A minibinder against bis(5'-nucleosyl)-tetraphosphatase

The starting design is a 73-residue minibinder that lays its first strand alongside a strand of its target, the asymmetrical bis(5'-nucleosyl)-tetraphosphatase from Phycisphaeraceae.

Target sequence: MDRDHSCGVIPVFIEPGEPRRYLLVQHNAGHWGFPKGHPERGESSLETAIRELHEETGLTSDRIISDHPFSERYVFRKGSGRVVDKSVTYFIGFMDTLDVAYQDDELQDAQWGDLEATLGRMSFEEGRKLLMEVHAFLDRDASR

Starting design: GITDVDIYLRMSFDEDGNLTYANVAIQDEDGNFTNYPLEADERIEDAIDFFVRILEEYGLGDLTREELIRLFQ

Binder residues V5, I7, L9, M11 and F13 form backbone hydrogen bonds with target G79, R77, V75, R73 and S71, respectively. The binder's sheet also covers target F124 and the helix carrying E125, E126 and L130, while its helices rest against target R73, V75 and R77.

All structures and outcomes here come from a prediction model, with no assay behind them. Each design is built on the best so far, called the reference, and compared with it.

The first design is I2P/F13Y. Binder I2, in a loop, has no steady target contact, while F13 in strand 1 lies against target E72 and R73. The pair is predicted to be beneficial and becomes the reference. Y13 keeps the backbone bond and touches target S71 and R73, whereas P2 stays unengaged. Tyrosine is thus the likelier contributor, but neither substitution is tested alone.

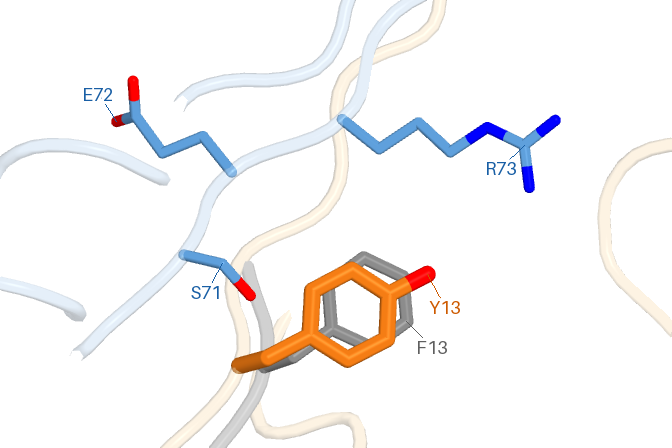
F13Y with target S71, E72 and R73, showing the old side chain in gray, the new in orange and target residues in blue. Each close-up shows one of several predicted models, with close polar atoms joined by dashes; the description keeps to bonds found in a majority of the models.

I7M/M11Q alters two strand 1 residues whose backbones pair with target R77 and R73. The predicted loss is large. The model cannot place this binder reliably, so no contacts explain the result, and neither substitution can be singled out.

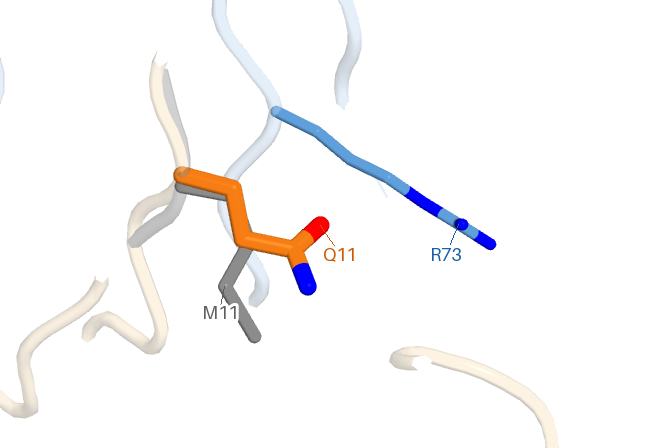
M11Q with target R73.

L71R replaces a helix 2 leucine that touches target M1 and hydrogen-bonds through its backbone to target R73. It is predicted to be neutral and is not kept. The arginine forms a salt bridge with target D85 but also approaches target R3 and R73, so attraction and repulsion may cancel.

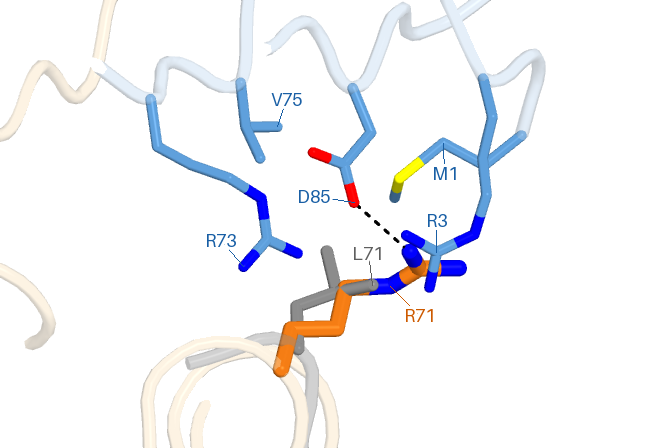
L71R with target M1, R3, R73, V75 and D85.

E15G removes a loop side chain that meets target H68 and F70 and forms a salt bridge with R140. By the model, binding is about as likely as before, and the reference stands. Glycine only grazes this patch, suggesting that the glutamate's contacts add little on balance.

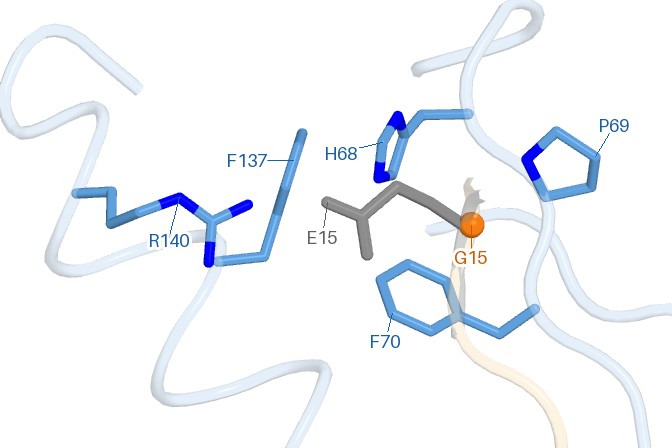
E15G with target H68, P69, F70, F137 and R140.

T3D changes a loop residue resting on target S80. It is expected neither to help nor to hurt, so T3 stays. Aspartate hydrogen-bonds to S80, but binder F51 and L68 lose contact with target V75, perhaps offsetting the new bond.

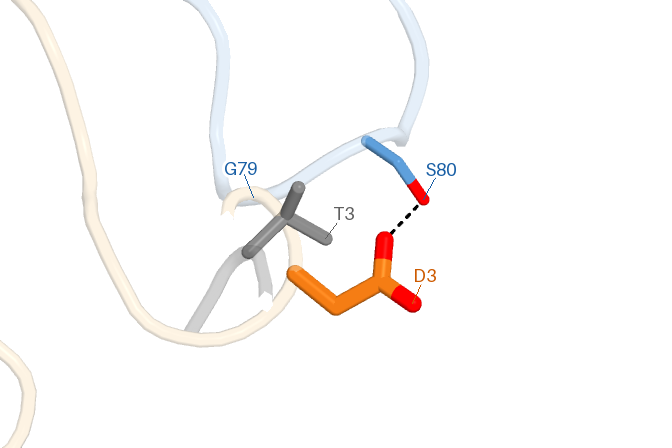
T3D with target G79 and S80.

D14P falls in the loop just after strand 1, where aspartate brushes target P69 and F70. The result is a large predicted gain, and this design becomes the reference. Proline nestles against target F70, L130 and E133. Nearby, binder S12 gains a hydrogen bond to the backbone of target E126, and binder Y21 gains one to target E133. A rigid nonpolar ring probably suits this partly hydrophobic spot better than a negative charge near E133.

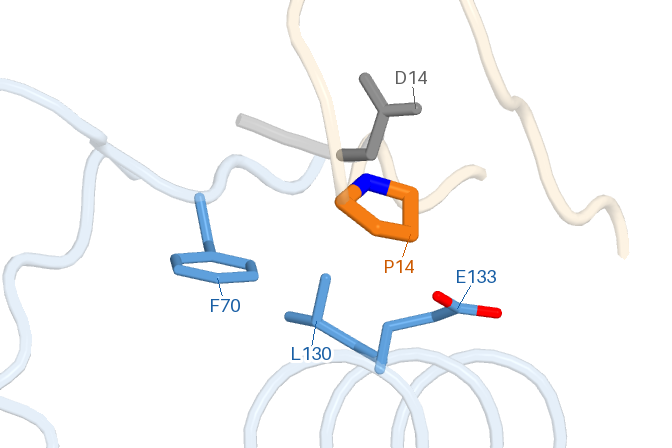
D14P with target F70, L130 and E133.

L19Y enlarges a loop residue in faint contact with target E133. The substitution is predicted to be deleterious and is dropped. Tyrosine finds no lasting partner, and binder P14 loses target F70, so the larger ring may disturb the neighboring loop's fit.

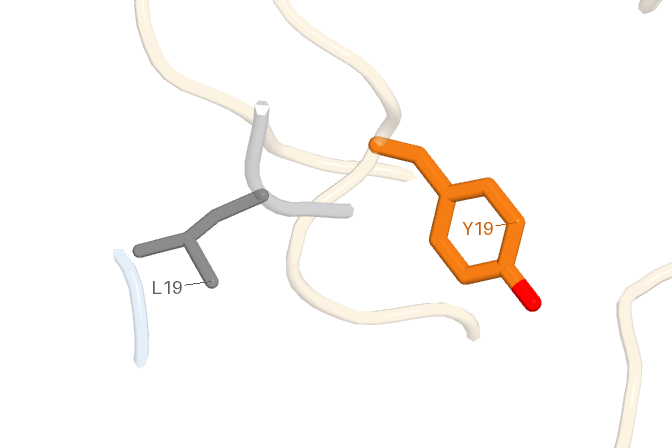
L19Y, with the old binder laid onto the new pose and no target residue near enough to draw.

L60H exchanges a loop leucine lying against target R77 and S80. It is predicted to be harmless but brings no gain, and L60 remains. Histidine touches R77 and hydrogen-bonds to it, apparently an even trade for the leucine's packing.

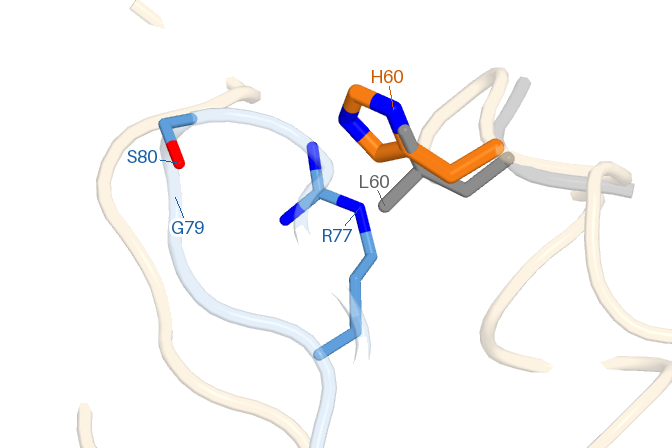
L60H with target R77, G79 and S80.

D6R reverses a charge in strand 1, where aspartate contacts target K78 and hydrogen-bonds to the backbone of G79. This design is more likely to bind, by the model, and becomes the reference. Arginine lies along K78 despite their like charges, while binder D4 now meets target G79 and binder L19 meets target E133. Those additions may contribute, but the local contacts do not readily explain the gain.

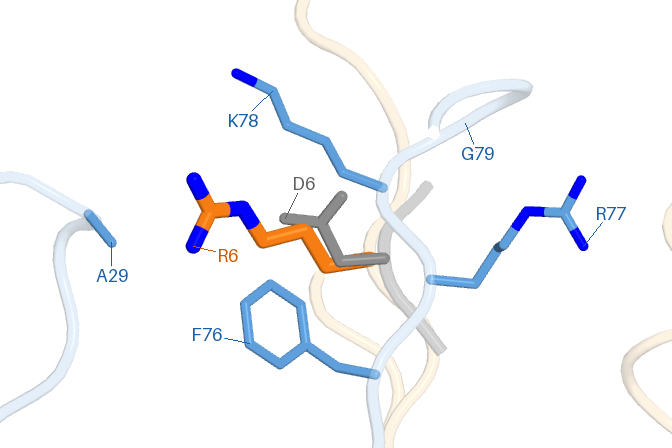
D6R with target A29, F76, R77, K78 and G79.

R10V shortens a strand 1 residue that forms salt bridges with target E72 and E126 and leans on Y74 and F124. It is expected to hurt badly, and R10 is retained. Valine still reaches Y74 and E126, but both bridges vanish, and binder S12 loses its hold on target E126 and L130. This acidic patch seems to need a long, positive side chain.

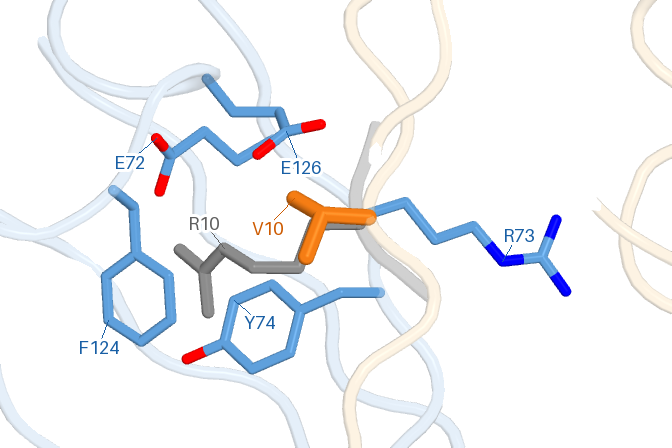
R10V with target E72, R73, Y74, F124 and E126.

M11P puts proline where strand 1 pairs with the backbone of target R73. A large predicted loss rules it out. P11 makes no stable contact and the pose shifts, with binder V5 pairing to target R77 instead of G79. Proline lacks the amide hydrogen used in strand pairing, which probably explains the slip.

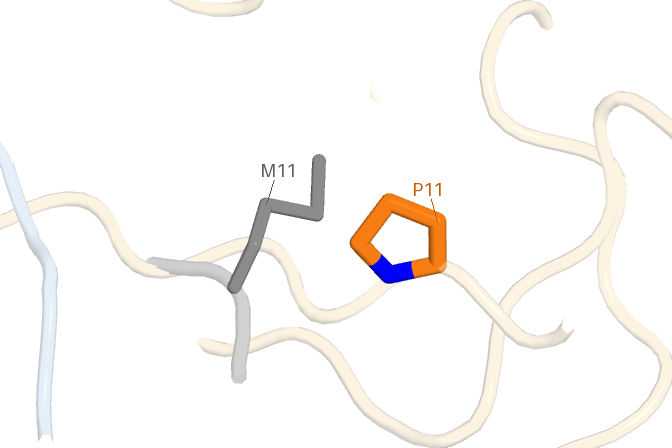
M11P, with the old binder laid onto the new pose and no target residue near enough to draw.

Y13L replaces the strand 1 tyrosine, which pairs with target S71 and lies across S71, E72 and R73. The substitution is predicted to be very harmful and is discarded. Leucine only skims S71 and R73, and binder S12 loses target E126. Since phenylalanine also supports the backbone pairing, a broad aromatic ring may be what seats this end of the strand.

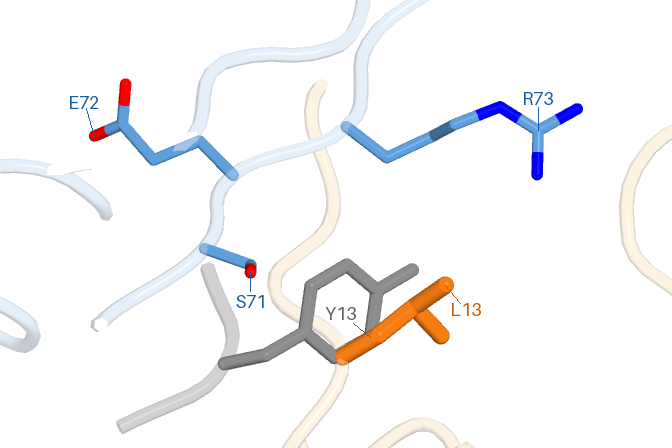
Y13L with target S71, E72 and R73.

N23Y/L63V changes a strand 2 asparagine hydrogen-bonded to target E126 and a loop leucine touching target M1 and V83. By the model, this design is far less likely to bind, so neither is kept. Y23 still bonds to E126 and adds target F124 and E125, but V63 loses M1, and binder S12 separates from target E126 and L130. The bulky ring may prop the target helix away, although the two effects cannot be separated.

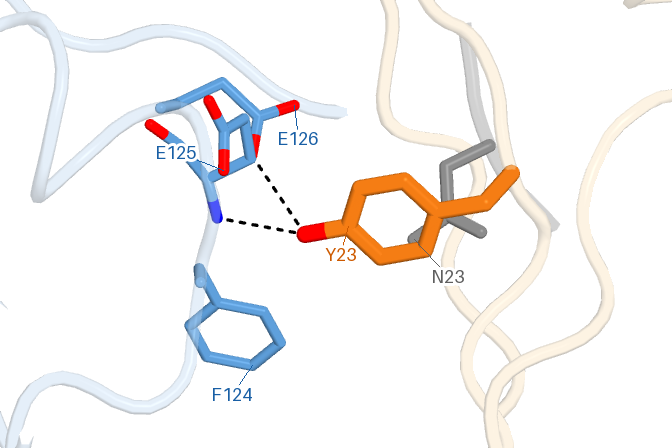
N23Y with target F124, E125 and E126, the old binder laid onto the new pose.

S12V swaps a strand 1 serine that touches target E126 and L130 and hydrogen-bonds to the E126 backbone. It is predicted to be strongly deleterious, and serine stays. Valine keeps both neighbors but loses the bond, and binder P14, L19 and Y21 each lose a contact with the target helix. The missing hydroxyl and the added branch may both matter.

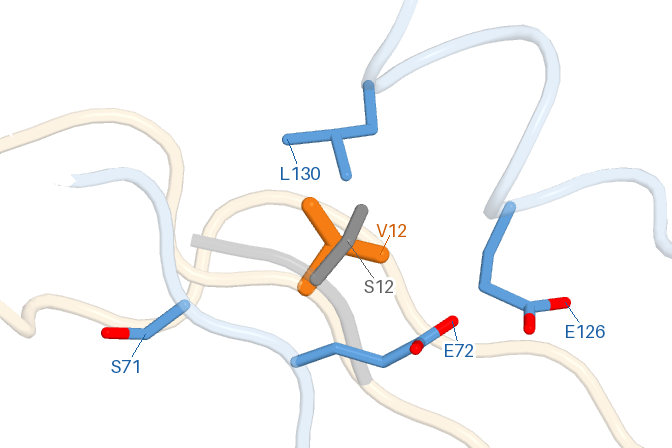
S12V with target S71, E72, E126 and L130.

P37Y alters a strand 3 proline sitting against target E125. The predicted loss is large, leaving the reference unchanged. Tyrosine hardly reaches E125, while binder R10 loses its bridge to target E72 and binder M11 its pairing with target R73. Such distant changes suggest that proline helps the whole sheet sit properly.

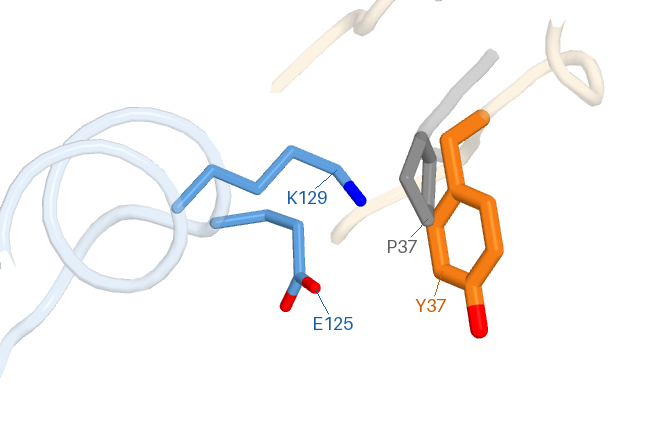
P37Y with target E125 and K129.

Y13E puts an acid in place of the strand 1 ring covering target S71, E72 and R73. It is expected to hurt greatly and is not adopted. Glutamate holds no steady contact, even with the positive R73, and binder M11 loses its backbone pairing. As with leucine, removal of the aromatic surface is the likely cause.

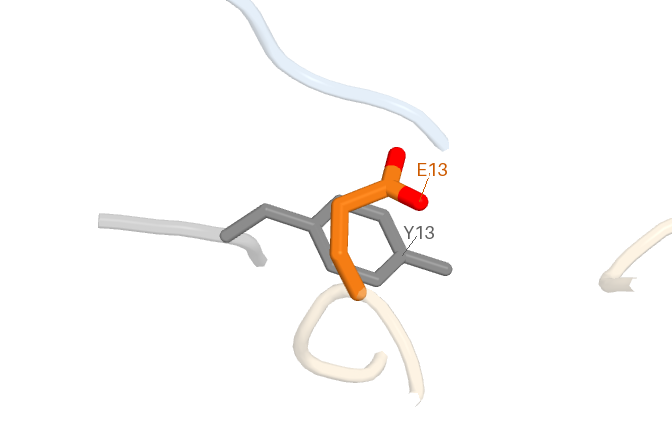
Y13E, with the old binder laid onto the new pose and no target residue near enough to draw.

S12L places leucine at the strand 1 site where serine meets target E126 and L130. This is predicted to be very harmful, and the reference holds. Leucine touches target K129 and L130 but gives up E126, and binder P14 loses target F70. Together with valine, it suggests a tight site suited to a small hydrogen-bond donor.

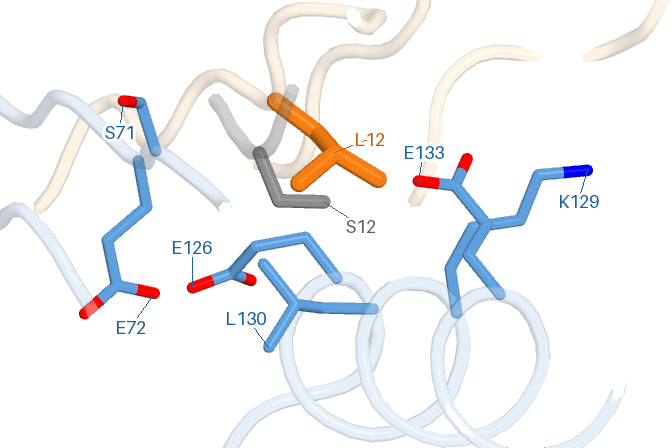
S12L with target S71, E72, E126, K129, L130 and E133.

The best design overall carries I2P/D6R/F13Y/D14P and, by the model, is far more likely to bind than the starting design, with a confidently predicted interface.

Final design: GPTDVRIYLRMSYPEDGNLTYANVAIQDEDGNFTNYPLEADERIEDAIDFFVRILEEYGLGDLTREELIRLFQ

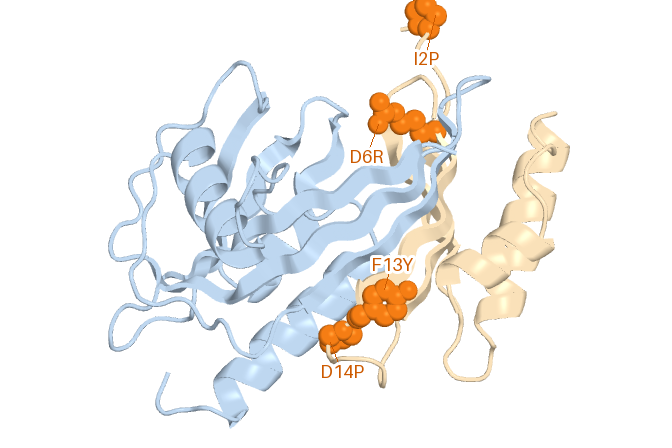
The whole final complex, with the target in pale blue, the binder in pale orange and side chains that differ from the start as orange spheres.

Against this target, the predictions favor continuous backbone pairing of binder positions 5 to 13 with target S71 to G79. Along that stretch they favor a long positive side chain at 10 for target E72 and E126, a small hydroxyl at 12 for the E126 backbone, and an aromatic ring at 13. Proline suits binder position 14, against target F70, L130 and E133, and position 37, against target E125. Arginine is preferred to aspartate at binder position 6, for unclear reasons.

Binder positions 3, 15, 60 and 71 tolerate the substitutions tried, and an added hydrogen bond or salt bridge there brings no predicted gain. The predictions argue against proline at 11 within the paired strand, valine at 10, larger nonpolar residues at 12, loss of the ring at 13, and tyrosine at 19 or 37. They also disfavor I7M/M11Q and N23Y/L63V, each judged only as a pair.